# Tuning a minibinder against a Hyphomonas DUF4142 protein

The starting design is a helical, 65-residue minibinder set against a DUF4142 domain-containing protein from Hyphomonas. Every structure and binding outcome here is computed, and none has been measured.

Target sequence: MTKFRLPHEYVMRLNAELRSRNATWIEGEPPEKISRAFVAAASMADLFEMRVAELALAQGGEKVRTLARSLLQERRQQAQRLRSTLKIASLGDVDHFVPYQLDPRREHLFGRLRGTSDKDDFGALFINQQRASHEEAVSIFCYYAVYGENEALRAFARITLPFLERRLDQMAQLA

Starting design: MSTIEQLFSNEFDKNFLKAAKIAIEFLKKHGFDKEQIKSALYQFFGGQLRGFTEEEVDEYLDEQL

Here is the predicted structure of the unmutated complex.
Amino acid sequence: MTKFRLPHEYVMRLNAELRSRNATWIEGEPPEKISRAFVAAASMADLFEMRVAELALAQGGEKVRTLARSLLQERRQQAQRLRSTLKIASLGDVDHFVPYQLDPRREHLFGRLRGTSDKDDFGALFINQQRASHEEAVSIFCYYAVYGENEALRAFARITLPFLERRLDQMAQLA
Amino acid sequence: MSTIEQLFSNEFDKNFLKAAKIAIEFLKKHGFDKEQIKSALYQFFGGQLRGFTEEEVDEYLDEQL
Repeated sequence: MTKFRLPHEYVMRLNAELRSRNATWIEGEPPEKISRAFVAAASMADLFEMRVAELALAQGGEKVRTLARSLLQERRQQAQRLRSTLKIASLGDVDHFVPYQLDPRREHLFGRLRGTSDKDDFGALFINQQRASHEEAVSIFCYYAVYGENEALRAFARITLPFLERRLDQMAQLA
Repeated sequence: MSTIEQLFSNEFDKNFLKAAKIAIEFLKKHGFDKEQIKSALYQFFGGQLRGFTEEEVDEYLDEQL
């Protein structure tokens, strides 16, 4: 970990710069496109998390396997909530934008984890990837809970967010 | 093209690449050096960057600076 942290005044100024250049979120897009992008991102995160947790059950040490069992169960429940939400979200044919396989970024990350044979190195990488994936998920879910147009998806984001935040905190403490 | 730029492809991914480029430009303009900019990128974009190796992040940052 580096020791430098950007001073608060520059954090505020950078956030303002990103907002003024429409770079904080996928702003300016039609509401339905934003909703579909949220669903695609949430579905990809679920696929990735379940694949990584299953890998950890196969390759991890005891502490990692215990953690992975809990994560897998929780993420399966989250994925089911999303599927139930989609039945009432009125987004059209979800098969056109719900992914069935990992995207290239997630394949890259998954492959690195799978290729790590030392159990201590595997555990450290697993925790680091979990921290990162939950950081990303919290950001996306926070955005959609506040700014999303689809009420069913907003409710799903609000209900799910505390679980994501708890796991982010857990992974950050273990990292 | 860096590994990181090649791998980010969905709508939120595209937004990240735009945001990261703007952040690097901003920080460079305000006199921060490469190591300070790297630390700031982890601070702002840890969710996207923390899963990559430091070498991959350095490669990306070198192309933007």

The binder's second helix supplies much of the interface. Its Phe12 sits among the target's Trp25, Ile26, Ala37, Ala41 and Ile140, while its Ile22, Ala23 and Phe26 follow the target helix bearing Leu14 and Leu18. The binder's third helix covers target Phe4 and Leu6, and binder Leu7 and Phe52 both lean on target Arg105 and His108. This design is the current lead until a mutant beats it.

## Mutant 1: D13Y, E25D, F44L, R50K

Following D13Y, E25D, F44L and R50K, the binder is predicted to bind far more weakly. In the lead, binder Asp13, Glu25 and Arg50 form salt bridges with target Arg105, Arg21 and Glu135, respectively, and binder Phe44 covers a hydrophobic patch. Disturbing these charge pairs together may be costly, but the mutant has no reliable placement to confirm that.

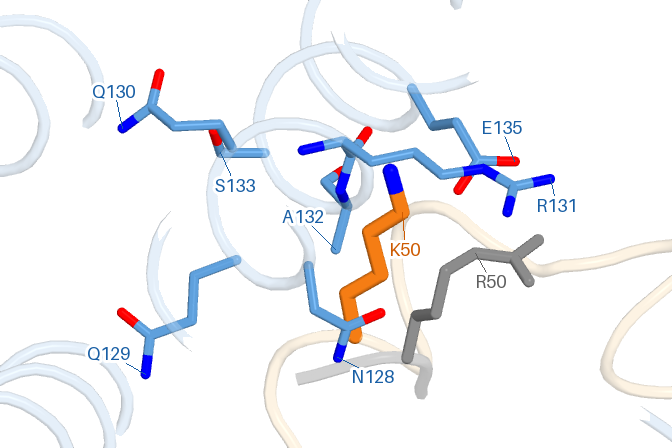
R50K overlaid on the lead's pose near target Asn128, Arg131 and Glu135, with the old side chain gray, the new one orange and target residues blue. Dashes in these pictures mark polar contacts in a single prediction; only those that persist from model to model count as bonds in the text.

## Mutant 2: L7S, N10E, E25R, L27V

Given L7S, N10E, E25R and L27V, the model expects diminished binding. Binder Ser7 makes a backbone hydrogen bond with target Arg105 but gives up leucine's packing against target Pro104 and His108. Binder Arg25 cannot keep the salt bridge to target Arg21. Either loss could matter. Binder Glu10 now meets target Asp103, and binder Val27 still reaches target Leu6.

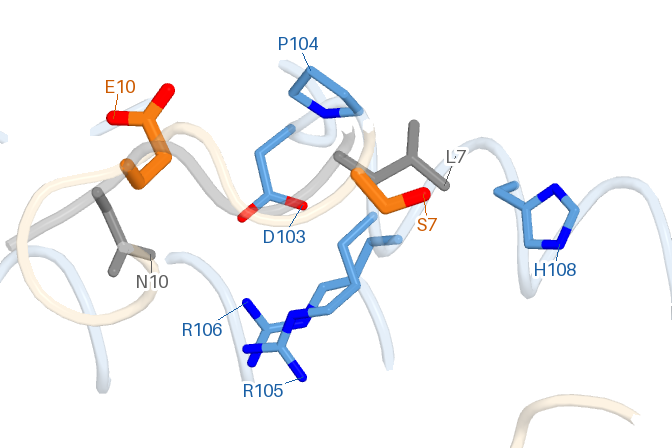
L7S and N10E beside target Asp103, Pro104, Arg105 and His108.

## Mutant 3: F32M

The binder is altered by F32M, and its predicted grip stays about as it was. Methionine in this binder loop reaches target Phe4, Leu6 and Tyr10, just as phenylalanine does, suggesting that a flexible hydrophobic chain can stand in for the ring. The lead keeps Phe32.

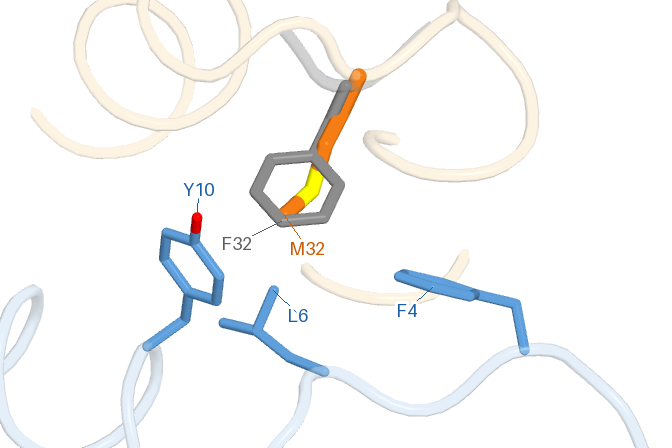
F32M beside target Phe4, Leu6 and Tyr10.

## Mutant 4: F12V, E56K

For F12V and E56K, the computed consequence is a large loss of binding. Valine probably fills little of the hydrophobic pocket around binder Phe12, while lysine reverses the charge of binder Glu56, a hydrogen-bond partner of target His108. The mutant cannot be placed with confidence, and neither change can be blamed alone.

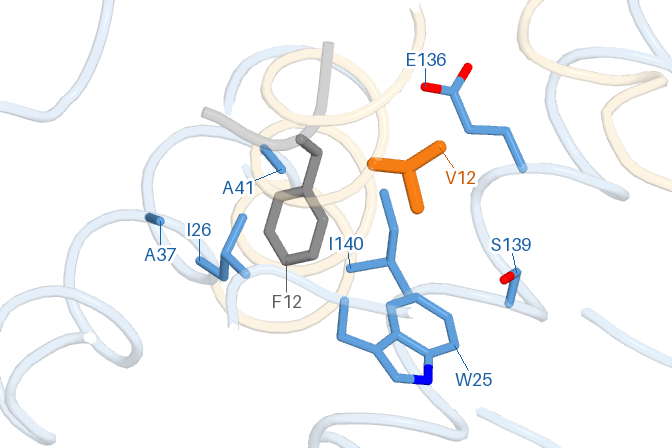
F12V overlaid on the lead's pose among target Trp25, Ile26, Ala37, Ala41 and Ile140.

## Mutant 5: F32Y

Relative to the current lead, F32Y makes the modelled interaction neither clearly stronger nor weaker. Binder Tyr32 stays against target Phe4 and Leu6 but loses target Tyr10, so that contact appears dispensable. The change is not kept.

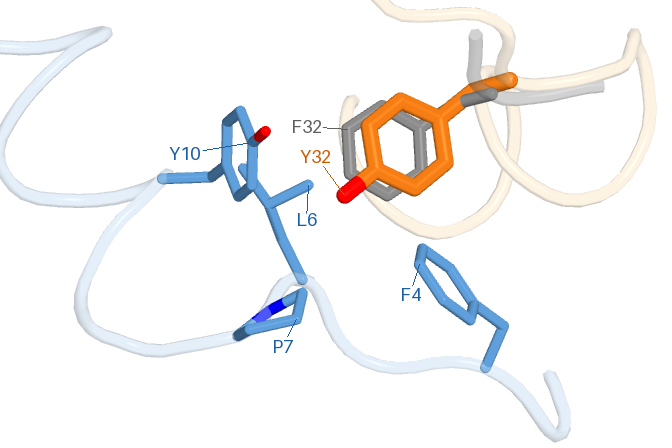
F32Y near target Phe4, Leu6, Pro7 and Tyr10.

## Mutant 6: F52K

With F52K in place, the target is predicted to be engaged far worse, and no dependable pose emerges. Binder Phe52 lies against target Arg105 and His108. Lysine removes that flat packing surface and brings a positive charge toward basic residues, either of which could explain the damage.

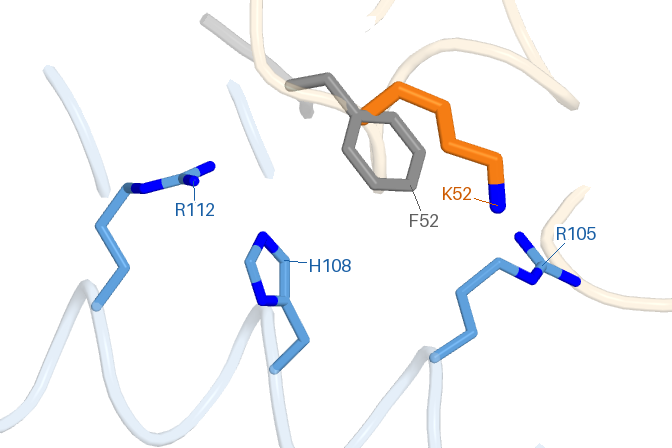
F52K overlaid on the lead's pose beside target Arg105, His108 and Arg112.

## Mutant 7: G46P

Following G46P, the binder is predicted to bind more strongly. Gly46, in the binder's fourth helix, only grazes target Ala132 and Glu135, whereas proline rests against that glutamate. Proline also restricts the backbone, which may help hold this segment in its binding shape. This mutant becomes the current lead.

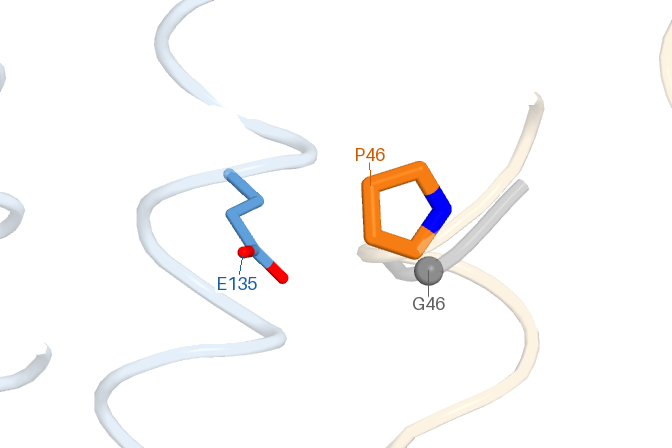
G46P beside target Glu135.

## Mutant 8: S9T, N15Q

Given S9T and N15Q, the model expects improved binding. In the current lead, binder Asn15 simply rests on target Trp25. The longer glutamine hydrogen-bonds to the backbone of target Asn22, Ala23 and Trp25 and packs along that loop. Binder Thr9 only brushes target Pro104, so glutamine looks the likelier contributor, though it is not tested alone. Both changes carry forward.

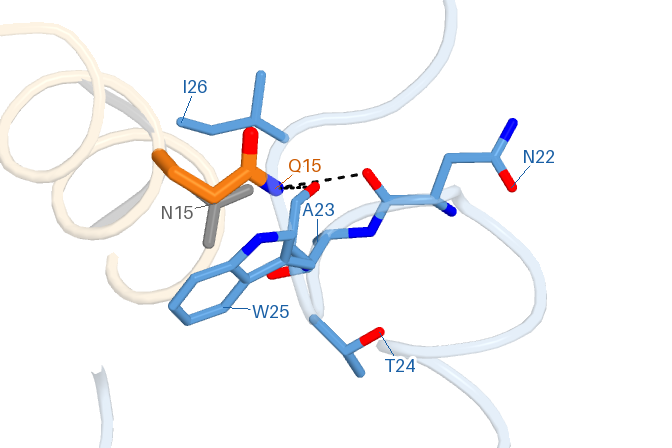
N15Q along the target loop from Asn22 to Ile26.

## Mutant 9: T3L, H30N, F44L, G51A

The binder is altered by T3L, H30N, F44L and G51A, and its predicted grip tightens. Binder Ala51 adds packing against target Leu109 while keeping the backbone hydrogen bond to target Arg112. Binder Leu44 holds on to target Leu14 and trades the target's Val11, Asn15 and Leu18 for its Leu6. Binder Leu3 and Asn30 behave much like their predecessors. A better hydrophobic fit is plausible, but the credit cannot be divided. All four changes join the lead.

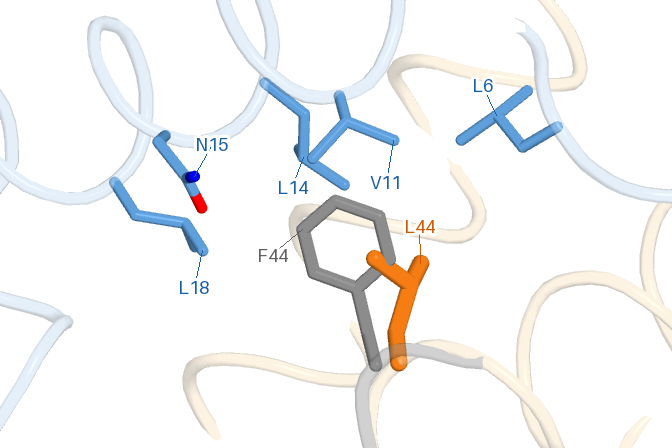
F44L among target Leu6, Val11, Leu14, Asn15 and Leu18.

## Mutant 10: F26H, S39M

For F26H and S39M, the computed result is essentially no difference in binding. Binder His26 loses packing against target Arg13 but hydrogen-bonds to target Tyr10. Binder Met39 gives up serine's hydrogen bond to the backbone of target Phe4 and reaches target Lys3. These exchanges may cancel, and the lead stands.

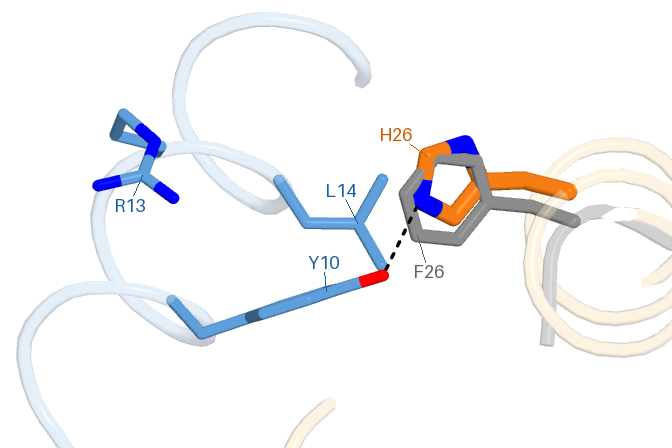
F26H beside target Tyr10, Arg13 and Leu14.

## Mutant 11: F8I, E11Q, Q36R, A51N

Relative to the current lead, F8I, E11Q, Q36R and A51N make the predicted interaction much weaker. Binder Ile8 scarcely reaches target Arg105, binder Gln11 shifts to target Ile26, and binder Arg36 stays on target Phe4. Binder Asn51 keeps alanine's contacts, yet neighboring Phe52 leaves target His108. Lost aromatic packing and a crowded loop are both possible causes.

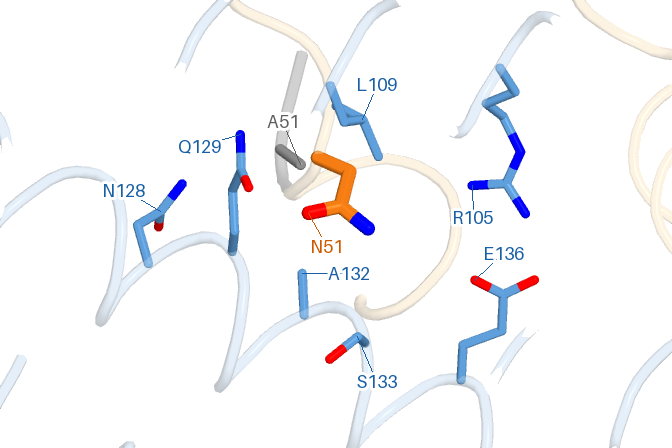
A51N near target Leu109, Asn128, Gln129 and Ala132.

## Mutant 12: A19L, F32E

With A19L and F32E in place, the target is expected to be engaged about as well as by the current lead. Binder Leu19 reaches target Leu18 and Asn22, where alanine contributes little. Binder Glu32 keeps target Leu6 but loses the target's Phe4 and Tyr10. A gain may offset a loss, or both may be minor. Neither change is kept.

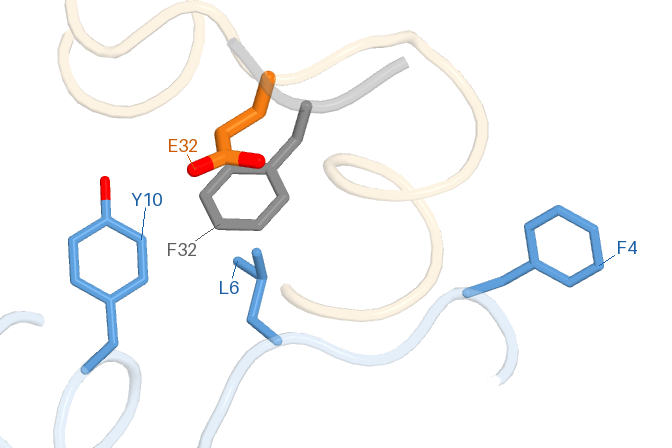
F32E beside target Phe4, Leu6 and Tyr10.

## Mutant 13: D13T, N30I, S39I, L44H

Following D13T, N30I, S39I and L44H, predicted binding is far weaker. The first three changes remove, in order, the salt bridge to target Arg105 and the hydrogen bonds to target Arg13 and the backbone of target Phe4. Binder His44 hydrogen-bonds to target Asn15 but sets a polar ring against the target's Leu14 and Leu18. The costs probably accumulate.

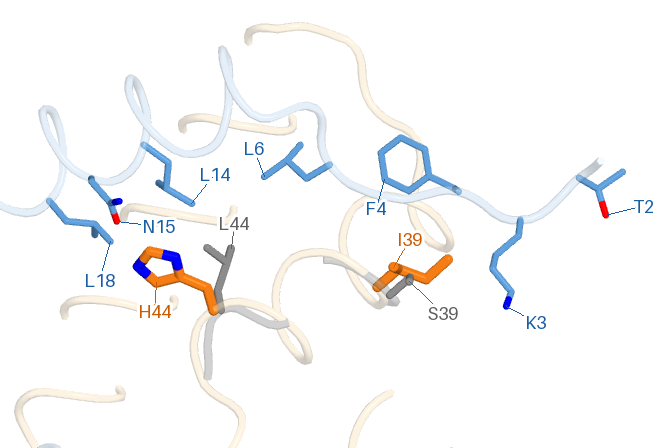
L44H and S39I near target Phe4, Leu6, Leu14, Asn15 and Leu18.

## Mutant 14: F8N, A23V

Given F8N and A23V, the model expects sharply diminished binding. Binder Asn8 replaces ring packing against target Arg105 with a hydrogen bond. Binder Val23 adds contact with target Leu18, but binder Leu44 comes off target Leu6 and Leu14, and binder Phe52 leaves target His108. Branched valine may wedge the helices apart, or the missing ring may be responsible.

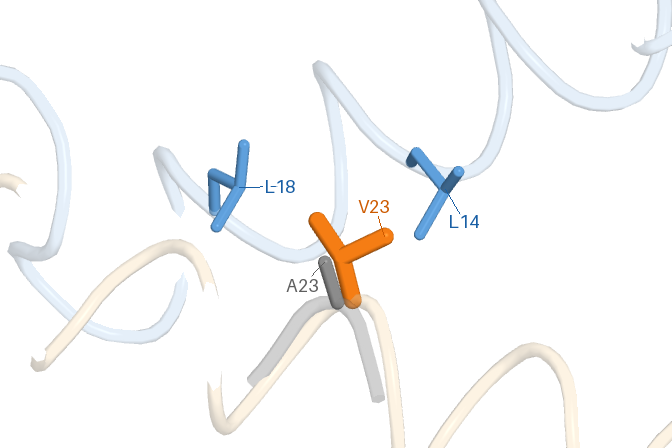
A23V beside target Leu14 and Leu18.

## Mutant 15: E11Q, F12L, F26L, F32W

The binder is altered by E11Q, F12L, F26L and F32W, and its modelled grip is roughly unchanged. Binder Leu12 retains only Trp25 and Ile26 of the target pocket, and binder Gln11 moves to that isoleucine. Binder Leu26 still covers target Leu14, and binder Trp32 keeps phenylalanine's partners. New hydrogen bonds to target Tyr10, Asp103 and Arg105 may compensate for lost packing. Binder Phe52 leaves target His108 here too, so that loss is not always decisive. The lead stands.

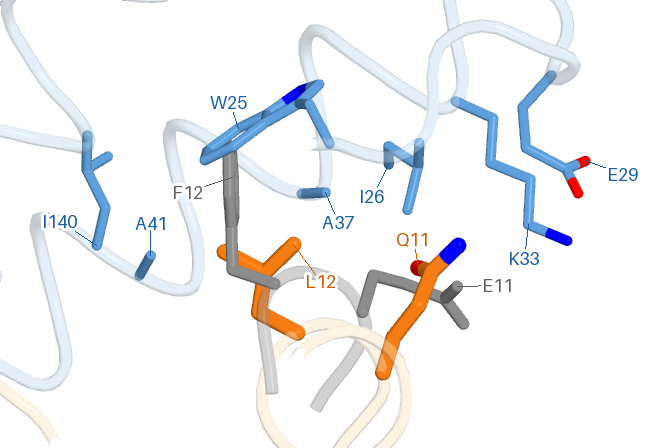
F12L and E11Q among target Trp25, Ile26, Lys33, Ala37 and Ile140.

## Mutant 16: E11M

For E11M, the predicted effect on binding is negligible. Binder Met11 keeps glutamate's contacts with target Lys33 and Ala37 and adds the target's Ile26, Glu29 and Ile34, while binder Lys18 loses its hydrogen bond to the backbone of target Arg21. The contacts do not clearly explain why the extra packing brings no benefit. Glu11 stays in the lead.

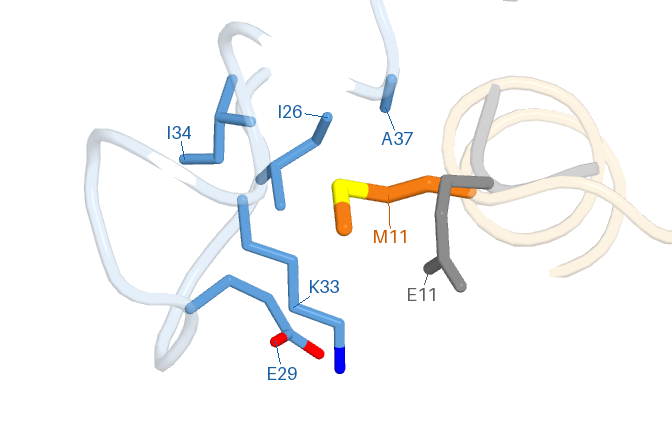
E11M among target Ile26, Glu29, Lys33, Ile34 and Ala37.

## Mutant 17: A51F

Relative to the current lead, A51F makes the computed interaction far weaker. The ring reaches target Ala132 and Ser133, but the backbone hydrogen bond to target Arg112 disappears, and binder Phe52 leaves both target Arg105 and His108. This single change suggests that bulk here pushes the loop out of its seat.

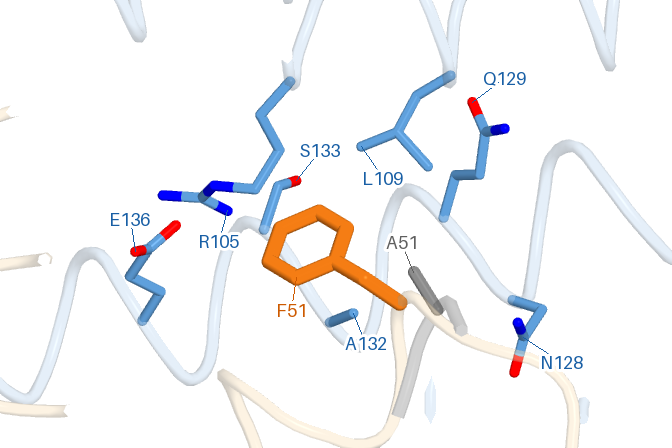
A51F near target Arg105, Leu109, Ala132 and Ser133.

## Mutant 18: K18L, N30A, F32Y, A51I

With K18L, N30A, F32Y and A51I in place, the target is predicted to be engaged far worse. Binder Leu18 cannot make lysine's hydrogen bonds to the backbone of target Arg21 and Asn22, and binder Ala30 loses the bond to target Arg13. Binder Ile51 keeps alanine's contacts but adds bulk against target Asn128 and Gln129. Since F32Y alone is neutral in the starting design, the other changes are likelier causes.

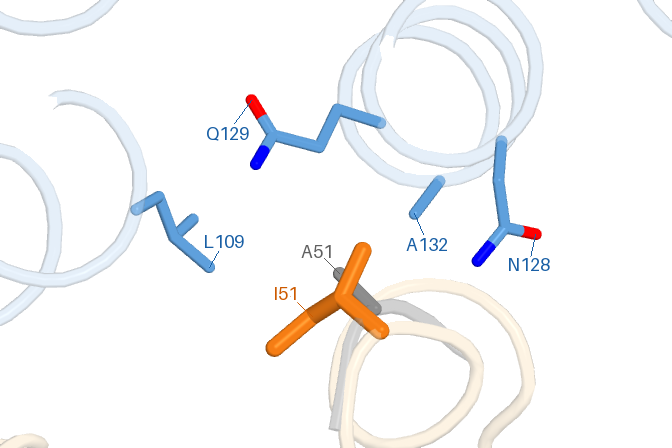
A51I near target Leu109, Asn128, Gln129 and Ala132.

## The final design

The best design is mutant 9, which carries T3L, S9T, N15Q, H30N, F44L, G46P and G51A. It is predicted to bind far better than the start, with a confidently modelled interface.

Final sequence: MSLIEQLFTNEFDKQFLKAAKIAIEFLKKNGFDKEQIKSALYQLFPGQLRAFTEEEVDEYLDEQL

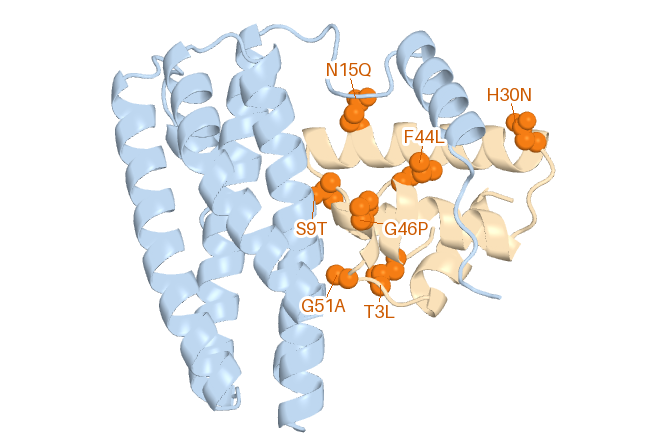
The whole final complex, with the target pale blue, the binder pale orange and side chains that differ from the start as orange spheres.

## What this target wants from a binder

The predictions favor hydrophobic cover on three parts of the target. The pocket at target Trp25 and Ile26 takes binder Phe12, with leucine tolerated in one combination. The surface around target Leu6, Leu14 and Leu18 takes binder Ile22, Ala23, Phe26, Leu27 and Leu44. The patch at target Arg105 and His108 takes binder Leu7 and the rings of Phe8 and Phe52.

Around these, the favored binder has hydrogen-bond donors at Gln15 and Lys18 that reach the target's backbone, small polar side chains at Asn30 and Ser39, and complementary charges at Asp13, Glu25, Arg50 and Glu56. Much of this evidence comes from combined changes, and proline at binder position 46 is the only gain shown in isolation.

The predictions argue most directly against lysine at binder position 52 and bulk at 51, where glycine or alanine fits. They also discourage replacing binder Phe8 or removing several polar contacts at once. Binder positions 11 and 32 are more forgiving, but extra contacts there or elsewhere do not by themselves mean stronger predicted binding.